Scientist: The target is a DUF2508 family protein from Limosilactobacillus mucosae: MTKELEHQLRLERSRVDKRADELVAFLDIQREHQTVSDAQLSLAETQFMLLETYYVLINRRIKDLKRKRG

The starting binder is a nanobody: QVQLQESGGGLVQAGGSLRLSCAASGSSISRYLVGWYRQAPGKLRELVAAINSYRITNYADSVKGRFTISRDNAKNTVYLQMNSLKAEDTAVYYCNANDLDRRGPEEYWGQGTQVTVSS

Where do they meet?

Colleague: On a helical surface mixing charged and hydrophobic residues. All structures and binding changes here are computed predictions, not laboratory measurements. The binder's CDR2 loop lies against target L27, E45, F48 and M49, CDR1 touches target E52, and CDR3 reaches target Y55, V56, N59 and R60. Numbering runs sequentially along each chain, with no antibody scheme.

Scientist: With that as the baseline, how does the binder mutant Y54N+I56Y+L100M fare?

Colleague: It comes out behind in the prediction. In CDR2, Y54 rests against target L27, E45 and F48, whereas the shorter N54 hardly reaches the surface. Y56 takes over those partners, and M100 in CDR3 keeps the leucine's, but binder E107 loses its salt bridge to target K63. No single replacement can be blamed.

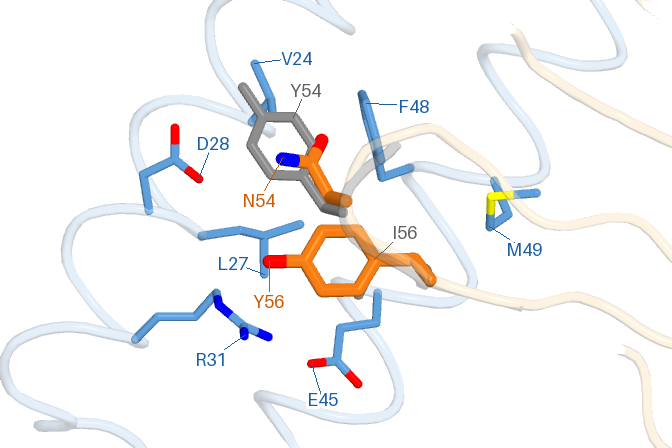
I56Y and Y54N, with old side chains in gray overlaid on the new pose, new ones in orange, and target residues including L27, E45 and F48 in blue. Only one of the repeated predictions is pictured each time, with dashes for its possible hydrogen bonds; the text counts only contacts that most of the models share.

Scientist: What about Y54R+I56V?

Colleague: Predicted affinity increases, making this the baseline. R54 keeps the tyrosine's contacts and adds salt bridges to target D28 and E45, while V56 stays against target E45 and M49. Arginine's long stem and positive tip plausibly suit a hydrophobic patch flanked by acids.

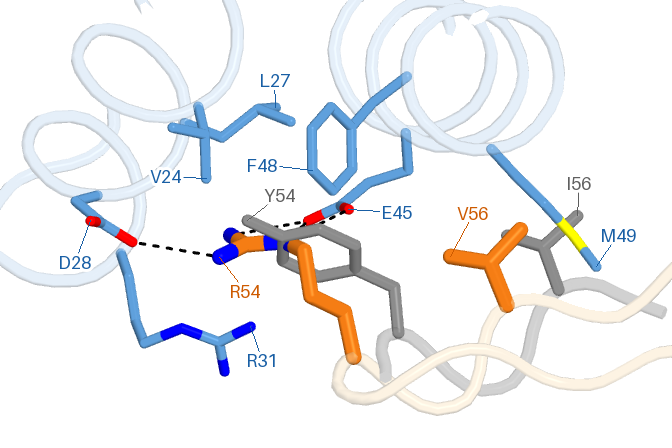
Y54R and I56V near target D28, E45, F48 and M49.

Scientist: And L100K+E107D, in CDR3?

Colleague: It is predicted to bind far more weakly, with no reliable placement. In the baseline, L100 lies against target E52 and Y55, and E107 pairs with target R60. Adding charge to the former and shortening the latter may disturb both.

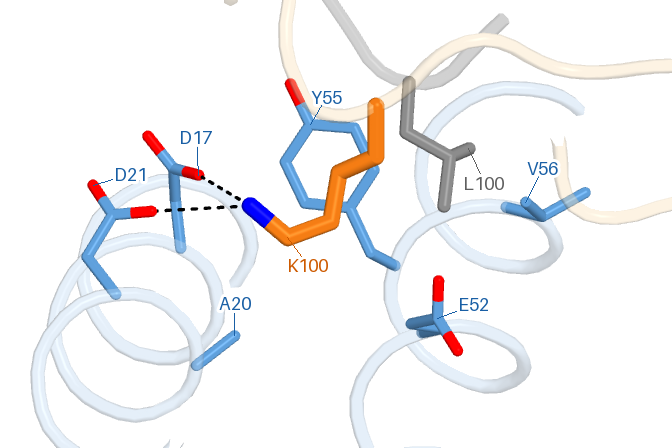
L100K beside target E52, Y55 and V56.

Scientist: What does restoring isoleucine with V56I do?

Colleague: Predicted affinity decreases. Either residue touches target E45 and M49, though binder P105 loses contact with target Y55. Valine is favored here, but its own contacts don't explain why.

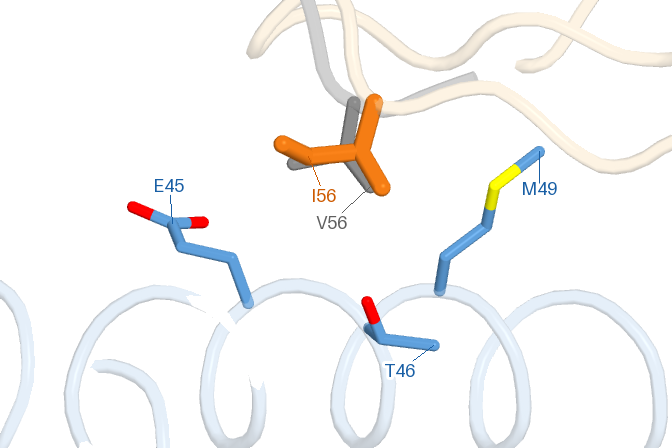
V56I near target E45, T46 and M49.

Scientist: How about L33W+N52M?

Colleague: That falls far behind in the prediction, and its position is uncertain. L33 in CDR1 normally touches target E52, to which N52 in CDR2 hydrogen-bonds. Methionine cannot donate that bond, and tryptophan may crowd the spot.

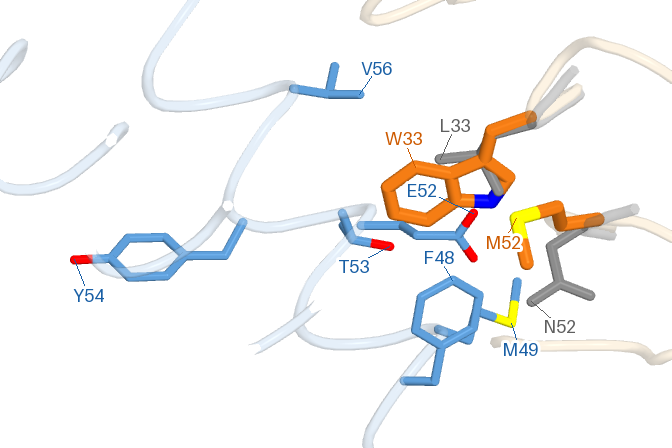
N52M and L33W overlaid on the earlier pose, near target M49, E52 and T53.

Scientist: And L33N alone?

Colleague: Predicted affinity drops sharply, leaving no dependable pose. Asparagine is close to leucine in size but polar, suggesting that nonpolar contact with the stem of target E52 matters.

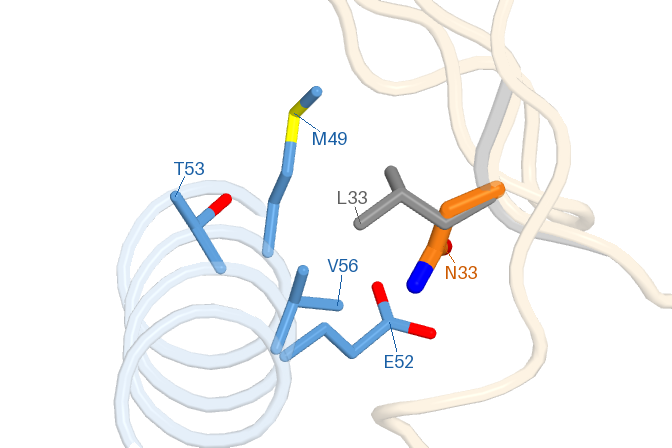
L33N overlaid on the earlier pose, beside target E52 and T53.

Scientist: What happens with L33V+R54L+E107A?

Colleague: Much weaker binding is predicted, without a trustworthy complex. The mutant shortens L33 and removes the charges that pair with target D28, E45 and R60. Any of these losses could contribute.

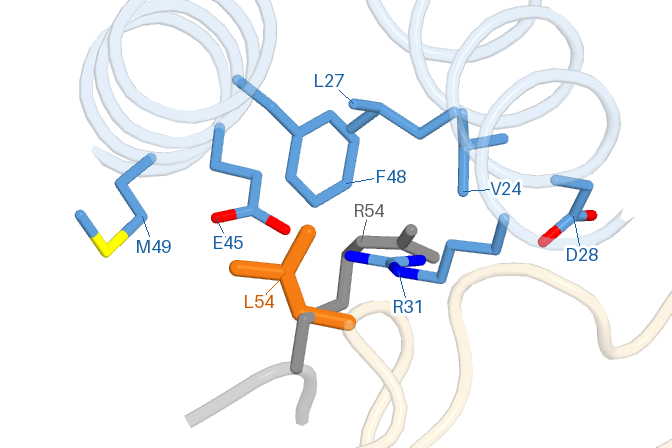
R54L among target L27, D28, E45 and F48.

Scientist: And L100V+E107R?

Colleague: It comes out far behind in the prediction and cannot be placed reliably. Valine has less reach toward target E52 and Y55, and R107 would probably repel target R60, the glutamate's partner.

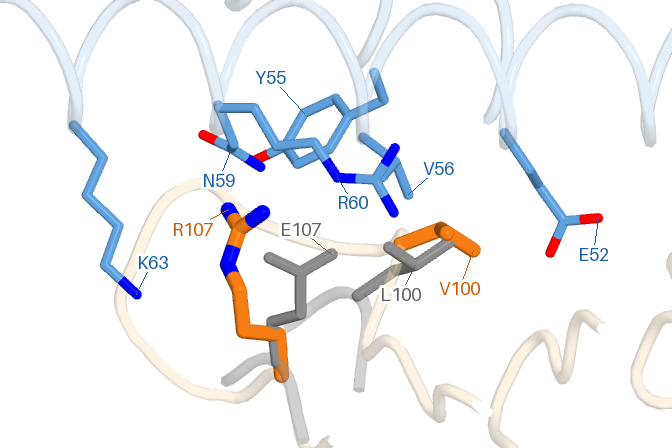
E107R and L100V overlaid on the earlier pose, near target E52, Y55 and R60.

Scientist: How does L33R+N58G do?

Colleague: Predicted affinity decreases greatly, with no settled pose. Arginine might seem a match for target E52, but could be too long or polar for the leucine's place. Glycine also removes a CDR2 side chain touching target M49, so the cause remains open.

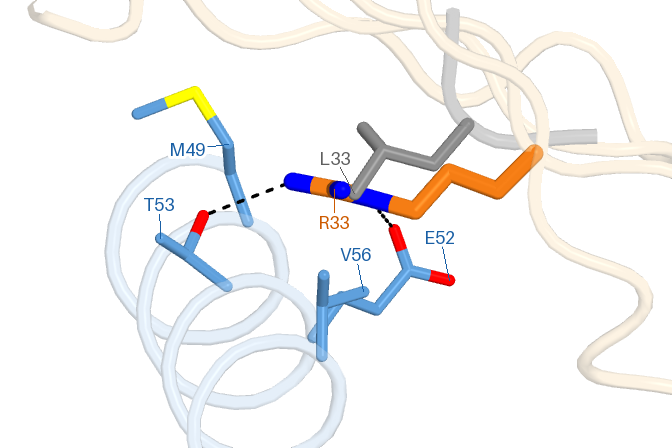
L33R near target M49, E52 and T53.

Scientist: What about L100F+R102Q, both in CDR3?

Colleague: It is predicted to bind more weakly. F100 keeps the leucine's partners and adds target A20 and F48, while binder R103 gains salt bridges to target D17 and D21. However, Q102 loses the arginine's contact with target D17, and binder P105 leaves target Y55. Added contacts evidently need not improve a design.

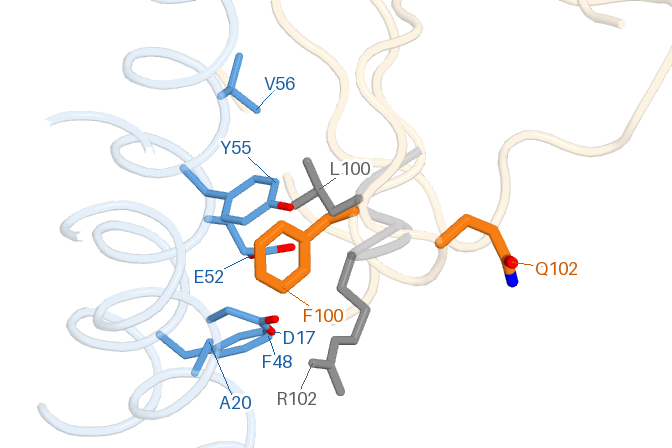
L100F and R102Q with target D17, A20, F48 and Y55.

Scientist: And R54L+R102V+P105A?

Colleague: The prediction puts it far behind, with no clear docking position. It removes R54's salt bridges and shrinks the residues touching target D17 and Y55. Losing two positive charges near acidic patches is a plausible cause.

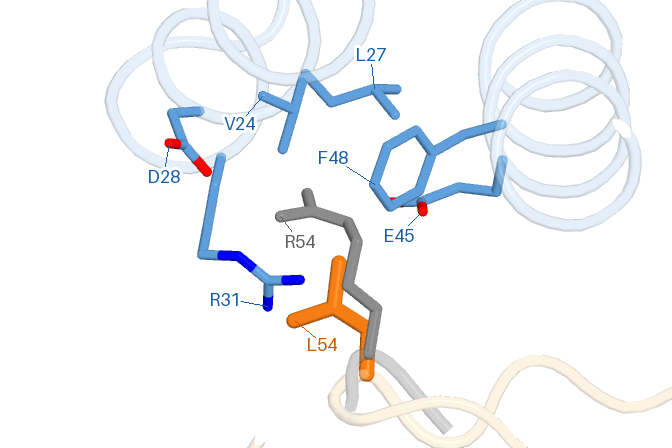
R54L overlaid on the earlier pose, near target D28, E45 and F48.

Scientist: How does I51L+R102K+P105Y compare?

Colleague: It comes out ahead in the prediction and becomes the baseline. Where R102 touches target D17, K102 forms a salt bridge with target D21. Y105 extends the proline's contact with target Y55 to target V56 and N59, as a broad ring can. Position 51 in CDR2 only grazes target M49 either way, so the CDR3 replacements seem likelier contributors, though neither is isolated.

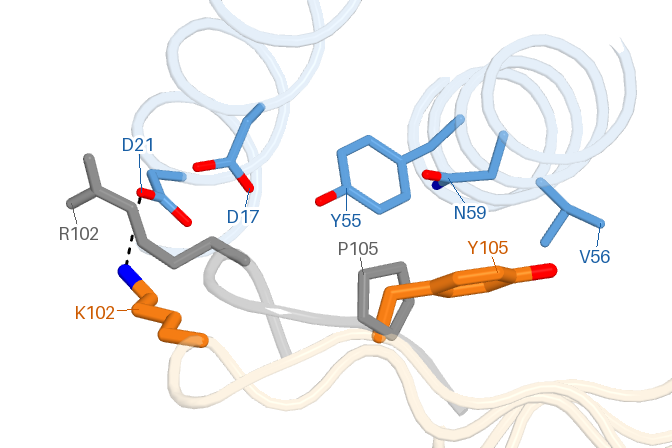
P105Y and R102K with target D21, Y55, V56 and N59.

Scientist: What about R54K+N98Y+L100V?

Colleague: Predicted affinity falls steeply, and no pose is convincing. Lysine keeps the charge but may not span target D28 and E45 as arginine does. In CDR3, tyrosine could crowd target V56, which N98 touches, while valine shortens the side chain facing target Y55.

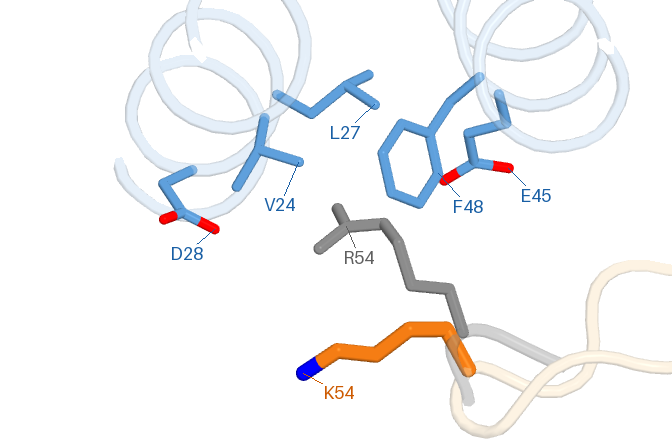
R54K near target D28, E45 and F48.

Scientist: And E107D by itself?

Colleague: Weaker binding is predicted. Aspartate keeps the salt bridge with target R60 but no longer nestles against it. Glutamate's extra methylene apparently supplies something beyond charge.

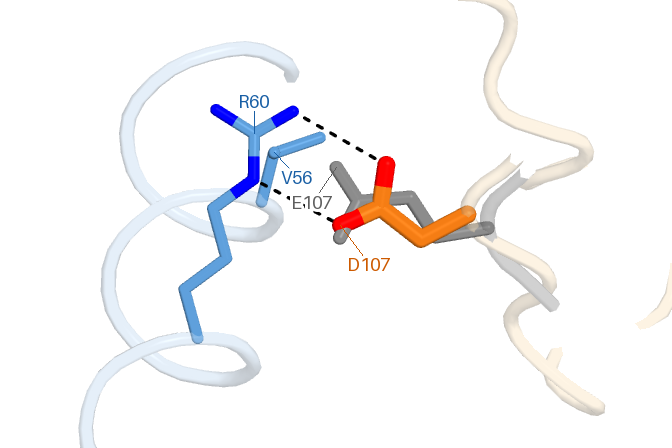
E107D beside target V56 and R60.

Scientist: What does T57S+Y105D do?

Colleague: Predicted affinity decreases. Position 57 in CDR2 only brushes target M49 before and after. D105 gives up the ring's contacts and merely skims target N59 and K63. Binder N96 also loses its hydrogen bond to target R60, and K102 its salt bridge to target D21, so removing the ring may loosen CDR3.

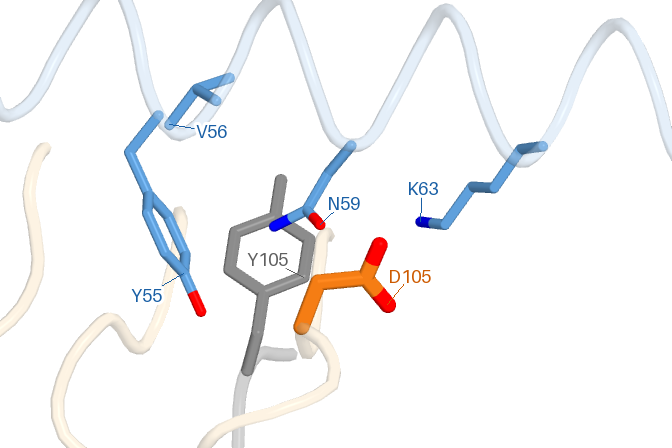
Y105D near target Y55, V56, N59 and K63.

Scientist: And N58L?

Colleague: This mutant is predicted to bind more tightly and is the new baseline. L58 keeps the asparagine's contact with target M49 and adds target L50, while binder L33 gains target T53. A nonpolar side chain probably suits that methionine and leucine better than an amide does.

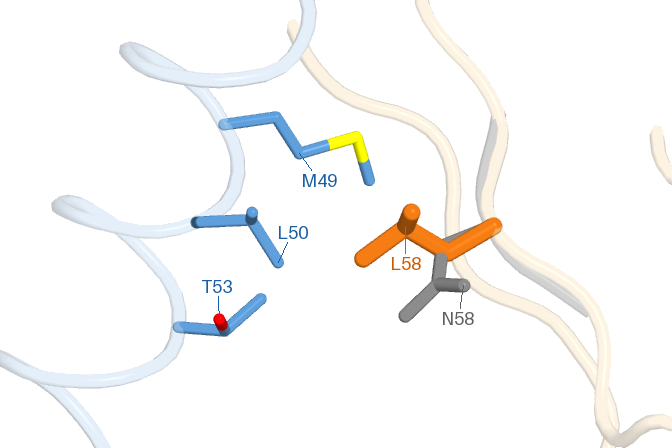
N58L with target M49, L50 and T53.

Scientist: How about R54Y+V56I+N98D?

Colleague: It lands far behind in the prediction. Y54 touches target R31 and F48 but lacks the salt bridges to target D28 and E45, and I56 keeps the valine's partners. D98 gains a salt bridge to target R60, while binder E107 stops lying against that arginine and gains a bridge to target K63. The new charge pairs seemingly fail to offset the losses.

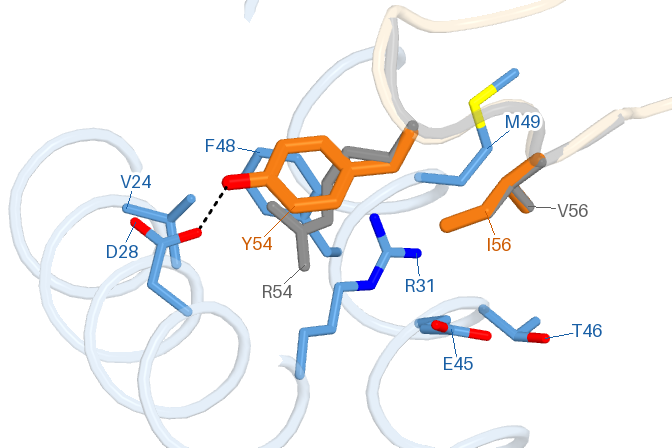
R54Y and V56I near target D28, R31, E45 and F48.

Scientist: And K102N+E107F?

Colleague: It is predicted to bind much more weakly, with no credible pose. Both replacements remove charges, giving up the salt bridges to target D21 and R60 that probably help position CDR3.

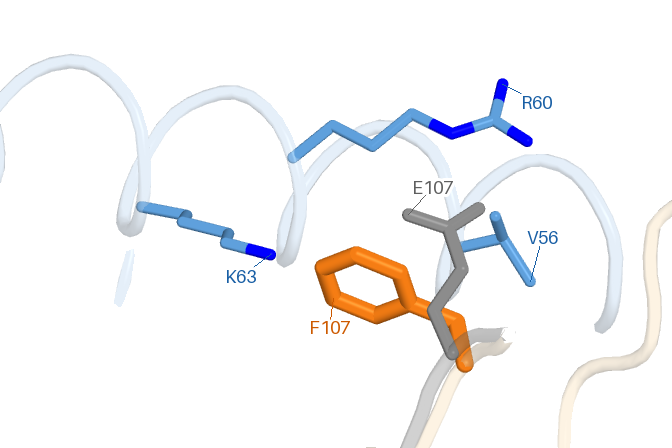
E107F overlaid on the earlier pose, near target V56, R60 and K63.

Scientist: Which design is best overall?

Colleague: The baseline carrying I51L+Y54R+I56V+N58L+R102K+P105Y. It comes out far ahead of the start in the prediction, with a confidently modelled interface: QVQLQESGGGLVQAGGSLRLSCAASGSSISRYLVGWYRQAPGKLRELVAALNSRRVTLYADSVKGRFTISRDNAKNTVYLQMNSLKAEDTAVYYCNANDLDKRGYEEYWGQGTQVTVSS

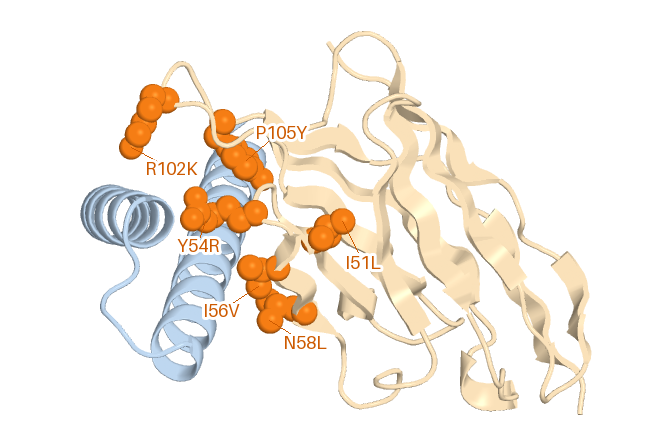
The final complex, with the target in pale blue, the binder in pale orange and side chains that differ from the start as orange spheres.

Scientist: So what does this target want from a binder?

Colleague: The predictions favor nonpolar contacts supported by well-placed charges. Single replacements give the clearest evidence: binder L33 against target E52 and T53, a compact valine at 56 beside target M49, leucine at 58 on target M49 and L50, and a glutamate at 107 long enough to lie against target R60.

Combined replacements suggest arginine at binder 54 for target D28 and E45, lysine at 102 for target D21, and tyrosine at 105 across target Y55, V56 and N59. They also support, less directly, keeping binder N52 for its hydrogen bond, along with N98 and L100. The predictions argue against making binder position 33 polar, enlarging 56, or removing or reversing the paired charges.